User: The target is a PD(D/E)XK endonuclease domain-containing protein from Bacillota.

Target sequence: MEDQYEKDRLPQRMQDVLKIIGENAVLFRLYVMLTEFPEWSVYQNLEDKGCDIVLINSHKNPPHNKIRIEVKTRQRLHSTAKNAKSNPHFTLSEHENECDFLIAYWFDKNQYYIVPTEVLKPTKNKRKNLYKFIPTVESTKLYLNKWELIKELISEFQ

Starting minibinder: VELLQMFLAADEDDYDAANEALRRRFIEFFDSGEGKLEDIDDLARLSRALFRYYLRRVRRRRRR

This is the structural model for those sequences.
């Protein structure tokens, strides 16, 4: 089992920074959204477990008091510089798929996909407990910039 | 300098414009293949500063 990640050290450091930039952009948009819903607050999870962002209504009881959001920010999943037109793949672990939404931020296109995790399908074969979202197929375009899906759930929980 | 000028933007809608410039700078580092690691860390610090700056402006306007 050879170490395959040494050649990708610089891209990995950039991926870490990309994650920070993407989460901040998503967090800001959610904060502005919640000005319309004063009983709801947005919190960033700094732990290694759980979802990245949680919207909480302190005036409601479980399960209608929380909306859990995982953020994935990708520039190119399969690309090298020579293959820059490759589409990003956003992958969730089984634990990450337990969140209510994936916000898939395609960084190169500045596009946000708001995806209920229940619509994601597990991958086959090697990692049966992984879930994948690919933003450029016709069926996934309906999630592009669909921030309304989060607002609808907030309204349903009121 | 350019990043500093983005930081001085006055409106919550300007967060998206400032973040766009940050996004473009990151992509330039990625495409060039020659970015220094400390330059990339500076982008992360700037992203946090932009977020906090514009968040405070939104909060002040909301209280009014």
């Amino acid at each position: 089992m050879e170490d395959q990640y040494e050649k990708d050290r610089l891209p990995q450091r950039m991926q870490d920074v990309l994650k920070i930039i993407g989460e901040n952009a998503v967090l800001f948009r959610l904060y502005v959204m919640l000005t319309e819903f004063p009983e709801w607050s947005v919190y960033q999870n700094l732990e290694d477990k759980g979802c990245d962002i949680v919207l909480i209504n302190s005036h409601k009881n479980p399960p209608h008091n929380k909306i859990r959001i995982e953020v994935k920010t990708r520039q190119r999943l399969h690309s090298t510089a020579k293959n820059a037109k490759s589409n990003p793949h956003f992958t969730l672990s089984e634990h990450e798929n337990e969140c209510d939404f994936l916000i898939a931020y395609w960084f190169d296109k500045n596009q946000y996909y708001i995806v209920p995790t229940e619509v994601l399908k597990p991958t086959k074969n090697k990692r049966k407990n992984l879930y994948k979202f690919i933003p450029t197929v016709e069926s996934t375009k309906l999630y592009l910039n669909k921030w309304e899906l989060i607002k609808e759930l907030i309204s349903e929980f009121q | 300098v350019e990043l500093l000028q983005m930081f001085l933007a006055a409106d919550e809608d300007d967060y998206d414009a400032a973040n766009e410039a940050l996004r473009r700078r990151f992509i330039e580092f990625f495409d060039s293949g020659e970015g220094k690691l400390e330059d990339i860390d500076d982008l992360a610090r700037l992203s946090r500063a932009l977020f906090r700056y514009y968040l405070r402006r939104v909060r002040r306007r909301r209280r009014r």

Every structure and binding outcome here comes from prediction, and none has been measured. What does Y15->N, in the binder's first helix, do?

Expert: It is predicted to weaken binding. The binder's Y15 rests against target A25 and F28, and with asparagine there the variant has no reliable pose. A small polar amide is probably a poor substitute for a broad ring on this nonpolar patch.

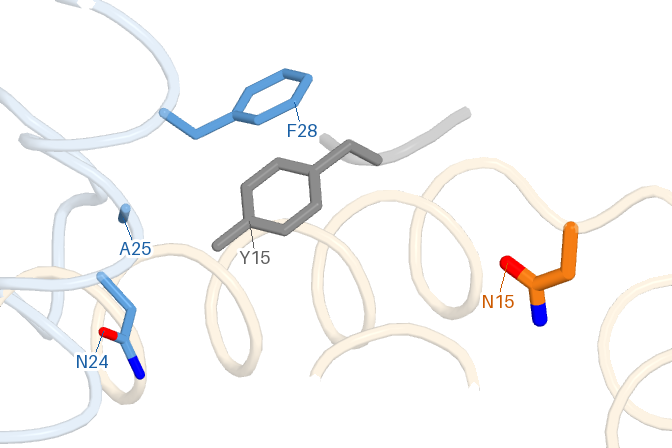
Y15->N laid onto the earlier design's pose near target N24, A25 and F28, with the old side chain gray, the new one orange and target residues blue. Dashes in these pictures mark polar contacts in a single prediction; only those that persist from model to model count as bonds in the text.

User: What about L22->W, F29->R and F30->Y together?

Expert: Predicted binding weakens. In the starting design, binder L22 touches target I21, F29 touches target M14, and F30 lies against target M14, Q75 and R76. The variant cannot be placed with confidence. Added bulk or polarity along this largely greasy face could be responsible, but no single edit can be blamed.

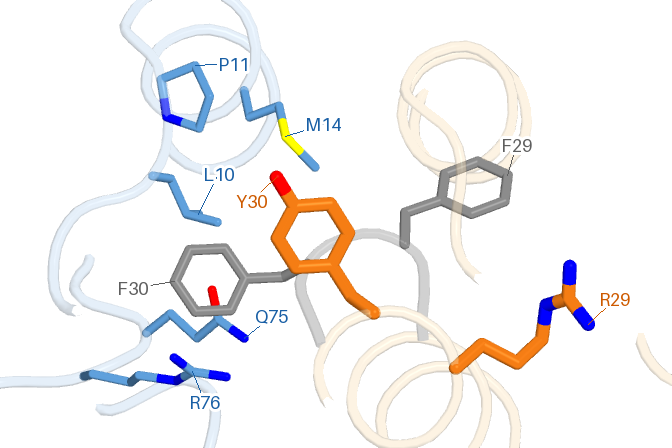
F30->Y and F29->R, with target L10, P11, M14, Q75 and R76.

User: And L55->V, in the second helix?

Expert: This edit is predicted to strengthen binding, so it joins the best design so far. Leucine touches target Y31, whereas valine meets both F28 and Y31, suggesting that the compact branched side chain fits these rings better. The gain comes even though binder D31 loses its salt bridge to target R76 and binder R59 stops packing against target Y31.

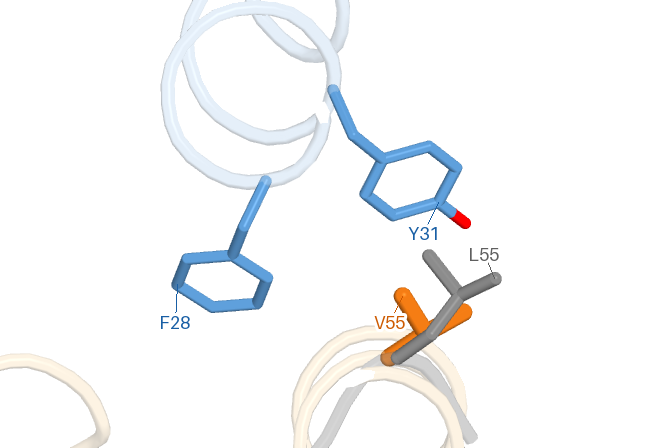
L55->V, with target F28 and Y31.

User: What happens with I40->D, R48->N and F51->H?

Expert: They are predicted to weaken binding sharply. Binder I40 normally covers target M14 and V17, R48 lies along target I20, and F51 meets target L27 and F28. No dependable pose emerges after the edits. Putting shorter or more polar groups against these hydrophobic residues is plausibly costly, though their separate effects are unknown.

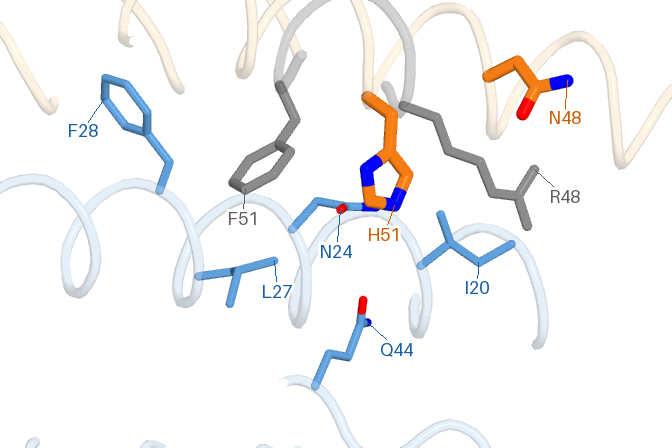
F51->H and R48->N, with target I20, N24, L27 and F28.

User: How does R23->Q fare?

Expert: Predicted binding becomes much weaker. From the first helix, the binder's R23 hydrogen-bonds to the backbone of target F107 and D108 and leans on F107 and N110. With glutamine, the placement becomes uncertain. Glutamine can donate hydrogen bonds too, so arginine's reach and charged tip are probably what matter.

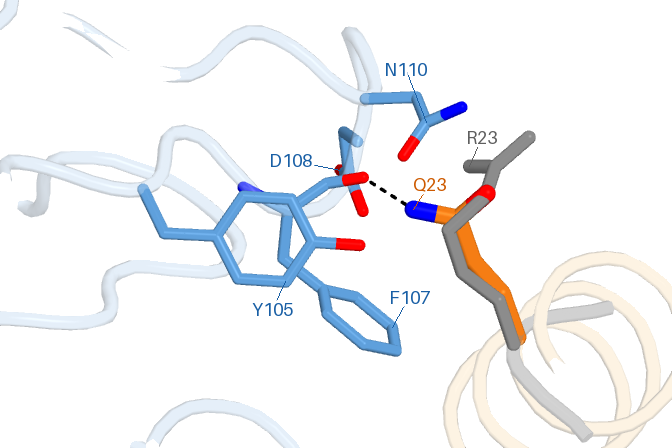
R23->Q, with target Y105, F107, D108 and N110.

User: What about R23->H with L43->A and R62->K?

Expert: This variant is also predicted to weaken binding greatly. Besides R23's backbone bonds, the edits affect binder L43, which only grazes target V17 and I21, and R62, which rests on target T35. There is no trustworthy pose. Losing R23 is a reasonable suspect given the glutamine result, but the other edits may contribute.

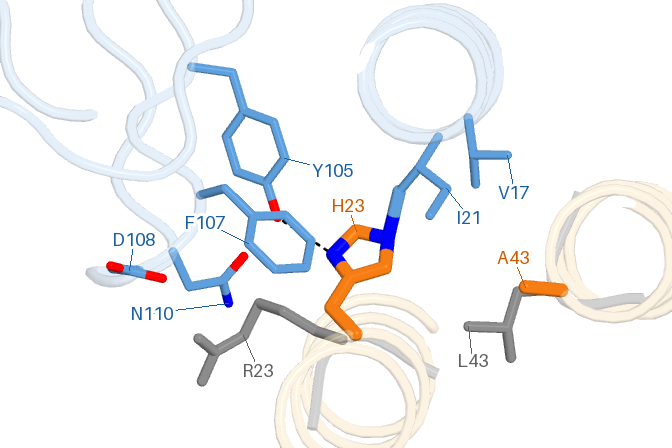
R23->H and L43->A, with target V17, I21, F107, D108 and N110.

User: What does Y15->L do?

Expert: It is predicted to weaken binding substantially. The tyrosine's contacts with target A25 and F28 give way to no convincing pose. Since both leucine and asparagine lose ground, hydrophobicity alone seems insufficient here, and a flat aromatic ring may be the better shape.

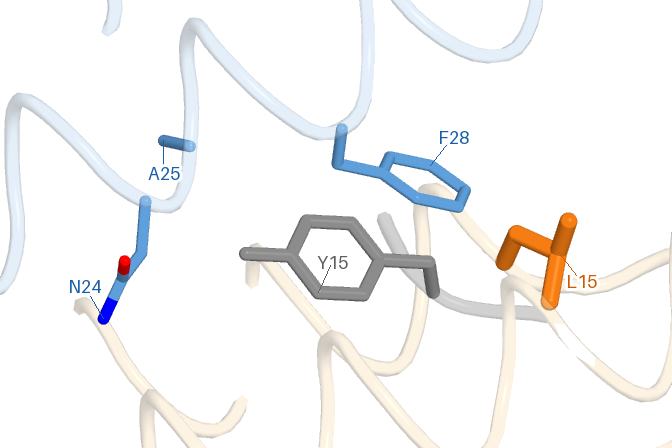
Y15->L, with target N24, A25 and F28.

User: And Y15->A, D41->E and F51->N together?

Expert: The prediction is weaker binding. Binder A15 still touches target F28 but not A25, E41 keeps the salt bridge to target R13, and N51 trades target L27 and F28 for N24. Binder F30 also loses contact with target L10, and A44 with target I20. Reduced nonpolar coverage may explain the combined loss.

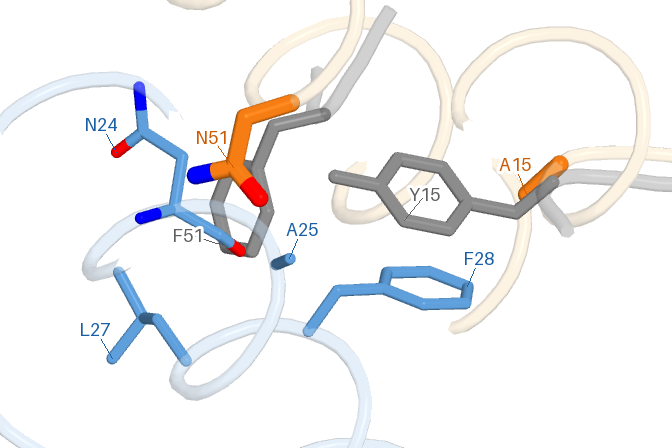
F51->N and Y15->A, with target N24, A25, L27 and F28.

User: What does F51->Y do?

Expert: It is predicted to strengthen binding greatly, and Y51 is carried forward in the best design so far. Tyrosine lies against target L27 and F28 just as phenylalanine does, while binder F26 gains contact with target I21. No hydrogen bond appears for the added hydroxyl, so the contacts do not explain the size of the gain.

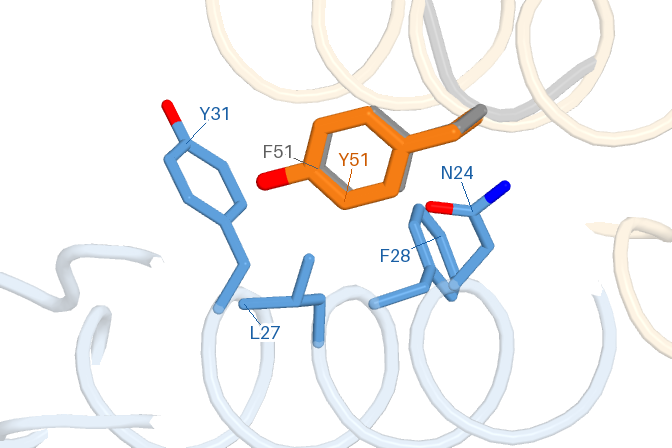
F51->Y, with target N24, L27, F28 and Y31.

User: How about G33->H, Y51->I and R59->Y?

Expert: Together they are predicted to weaken binding severely. Binder position 33, in the loop between the helices, has no lasting target contact either way. I51 keeps target L27 and F28 and adds N24, while Y59 replaces a hydrogen bond to target Y31 with packing. Binder F30 loses target H78, and A44 loses target I20. Removing glycine might strain the loop, but the cause is unresolved.

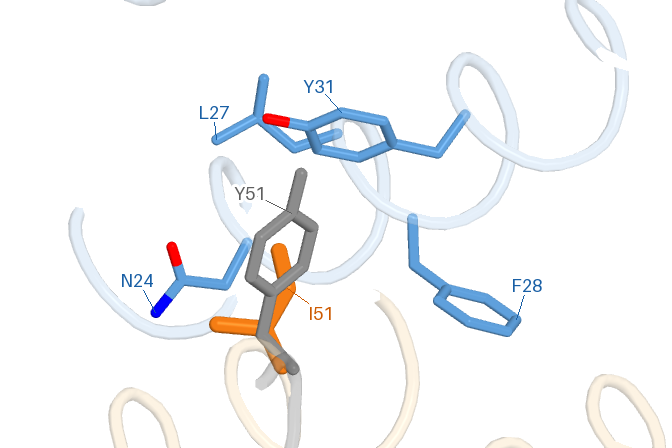
Y51->I, with target N24, L27, F28 and Y31.

User: What about E12->Q, Y15->F and F30->R?

Expert: These are predicted to strengthen binding, and all three enter the best design so far. Binder E12 has no persistent contact, but Q12 rests on target F28 and R29. F15 keeps a ring against target A25 and F28. R30 retains target M14, gives up packing on Q75, R76 and H78, and gains L10 and a salt bridge to D108, although it sits near the like-charged R76.

Elsewhere, binder L8 reaches target T35, and binder F29 and L37 pick up target M14, while L22 and F26 lose target I21. The new salt bridge and wider packing plausibly help, but the credit belongs to the set.

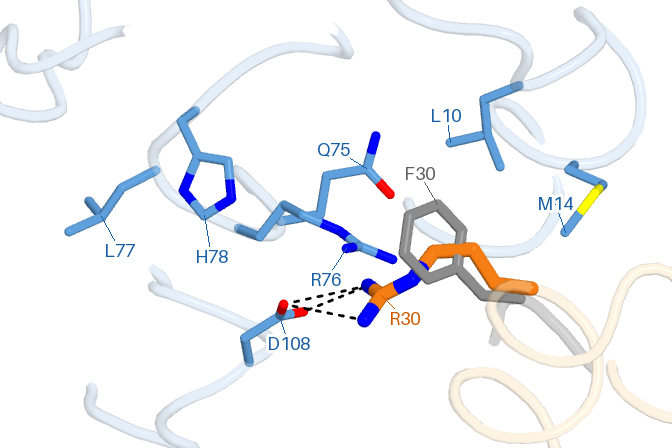
F30->R, with target L10, M14, Q75, R76, H78 and D108.

User: What is the effect of E20->Y?

Expert: Binding is predicted to weaken. Binder E20, in the first helix, only brushes target N110, and tyrosine finds no steady partner. Binder S47 gains a hydrogen bond involving backbone with target N24, so the contacts give little reason for the loss. An exposed position may simply suit glutamate better.

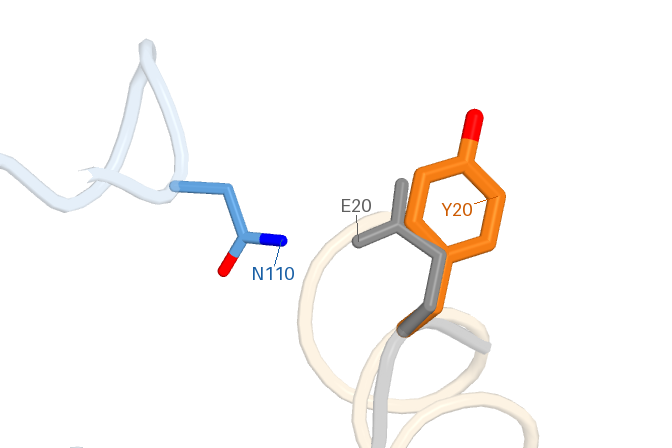
E20->Y, with target N110.

User: And I27->Y, D41->W and Y51->F?

Expert: This combination is predicted to weaken binding. Binder Y27 keeps target F107 and adds packing and a hydrogen bond with D108. W41 abandons the salt bridge to target R13 and lies on target D16 and V17, while F51 keeps target N24, L27 and F28. The salt bridges from binder R30 to target D108 and binder D31 to target R76 also vanish, as does binder F26's contact with target V17. Lost charge pairing may contribute, and so may reversing the earlier gain at position 51.

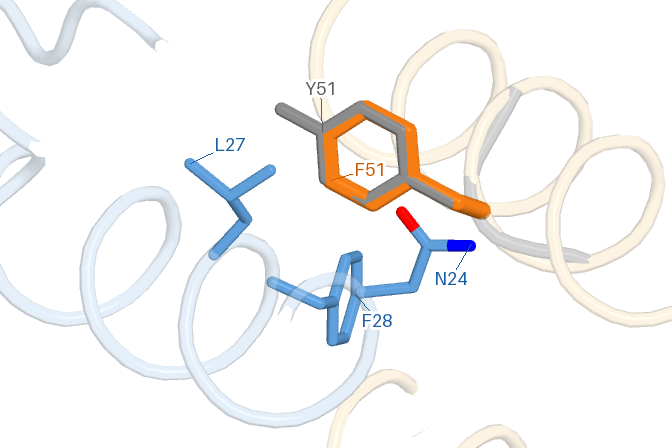
Y51->F, with target N24, L27 and F28.

User: What does V58->I do?

Expert: Predicted binding is essentially unchanged, so valine stays. Late in the binder's second helix, either residue sits against target F28 and Y31. The extra carbon apparently fits without adding anything useful.

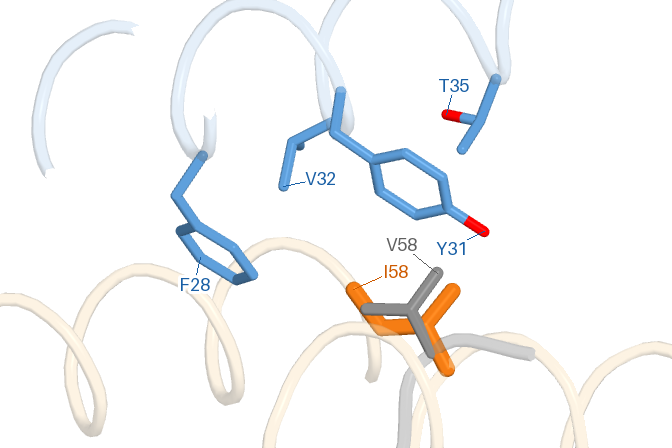
V58->I, with target F28, Y31, V32 and T35.

User: And D39->S?

Expert: It is predicted to weaken binding considerably. Neither side chain at this position in the binder's second helix holds a target contact. Yet binder L8 loses target T35 and Q12 loses target F28 and R29, while L22 and F26 regain target I21. The effect looks indirect: aspartate may stabilize the start of its helix and so influence how the binder sits.

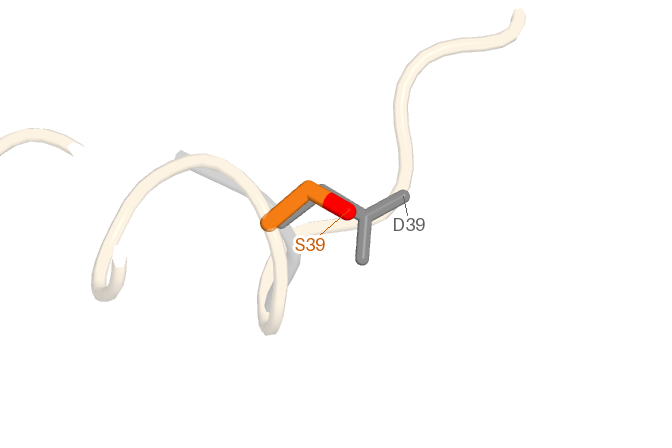
D39->S, with no target residue close enough to be drawn.

User: How does R59->Q compare?

Expert: It leaves predicted binding about the same and is not kept. Binder R59 now only skims target Y31, while glutamine hydrogen-bonds to it. A bond at the edge of the interface may gain little over bonding to water.

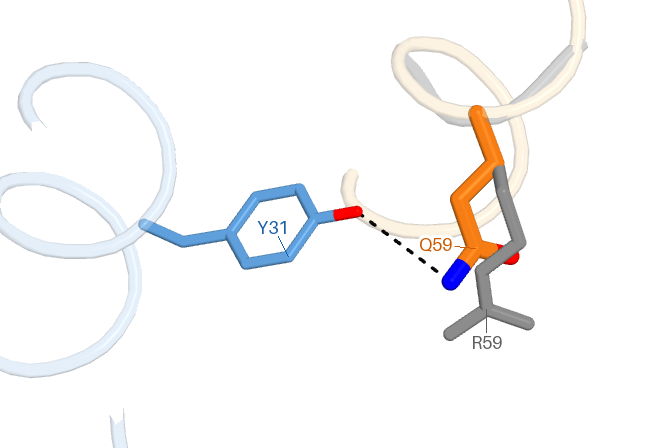
R59->Q, with target Y31.

User: What about Y51->V?

Expert: There is little change in predicted binding, and tyrosine stays. Binder Y51 touches target N24, L27 and F28, whereas valine reaches only N24. The contacts do not explain this tolerance, given the large gain from F51->Y. Perhaps the edits adopted since then make the design less dependent on this ring.

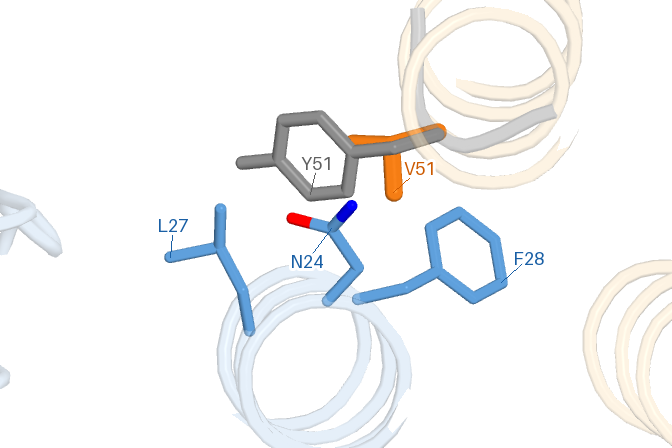
Y51->V, with target N24, L27 and F28.

User: What does A44->G do?

Expert: Predicted binding holds roughly steady, and alanine remains. In the middle of the binder's second helix, A44 nestles against target V17 and I20, which glycine hardly reaches. Binder S47 gains a hydrogen bond involving backbone with target N24. Either that compensates, or the methyl group contributes little.

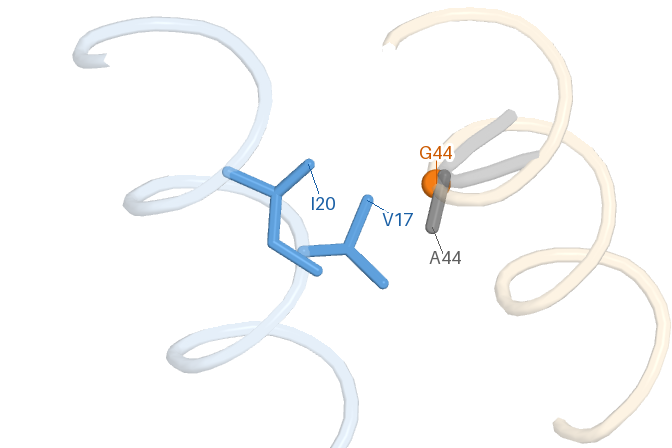
A44->G, with target V17 and I20.

User: And R59->M?

Expert: It makes no appreciable difference to predicted binding, so arginine stays. Both side chains make only glancing contact with target Y31. Together with the glutamine result, this suggests that binder position 59 does not need a positive charge.

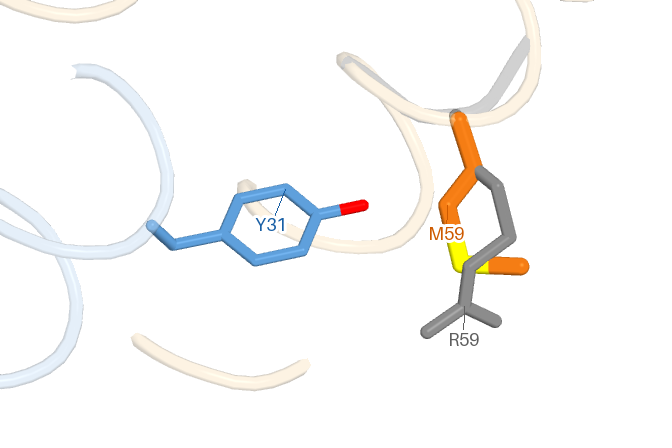
R59->M, with target Y31.

User: Which design is best overall?

Expert: It is the one carrying E12->Q, Y15->F, F30->R, F51->Y and L55->V. It is predicted to bind much more strongly than the starting design, and its interface is modelled with confidence.

Final sequence: VELLQMFLAADQDDFDAANEALRRRFIEFRDSGEGKLEDIDDLARLSRALYRYYVRRVRRRRRR

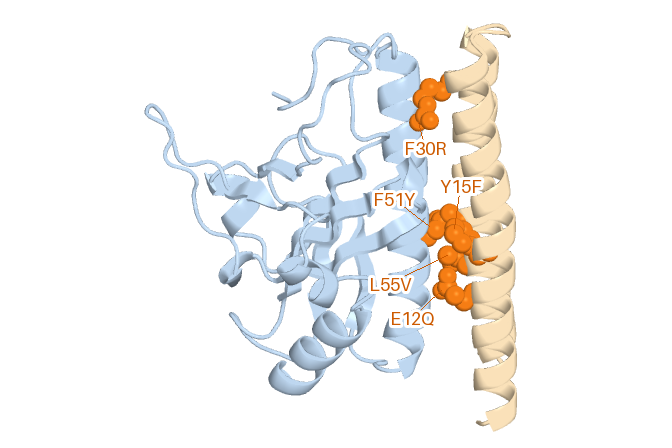
The whole final complex, with the target pale blue, the binder pale orange and the side chains that differ from the start as orange spheres.

User: What does this target want from a binder?

Expert: The predictions favor two helices covering the target's hydrophobic helical surface from M14 to Y31. Around target F28, they favor an aromatic ring at binder position 15 and compact branched side chains at 55 and 58. At 51, tyrosine does much better than phenylalanine, although valine is tolerated in the final design. Binder F26, F29, L37 and I40 supply nonpolar cover around target M14, and I27 meets target F107, though none is tested alone.

Among polar residues, the clearest preference is arginine at binder position 23, reaching the backbone of target F107 and D108. The favored design also pairs binder D16 with target R29, R30 with target D108, D31 with target R76, and D41 with target R13, although the separate value of these salt bridges is unknown.

Binder positions 44, 58 and 59 accept modest changes. The predictions argue against replacing R23, removing the ring at 15, or making several hydrophobic contacts polar at once. They also favor keeping binder E20 and D39, which matter despite having little or no contact with the target.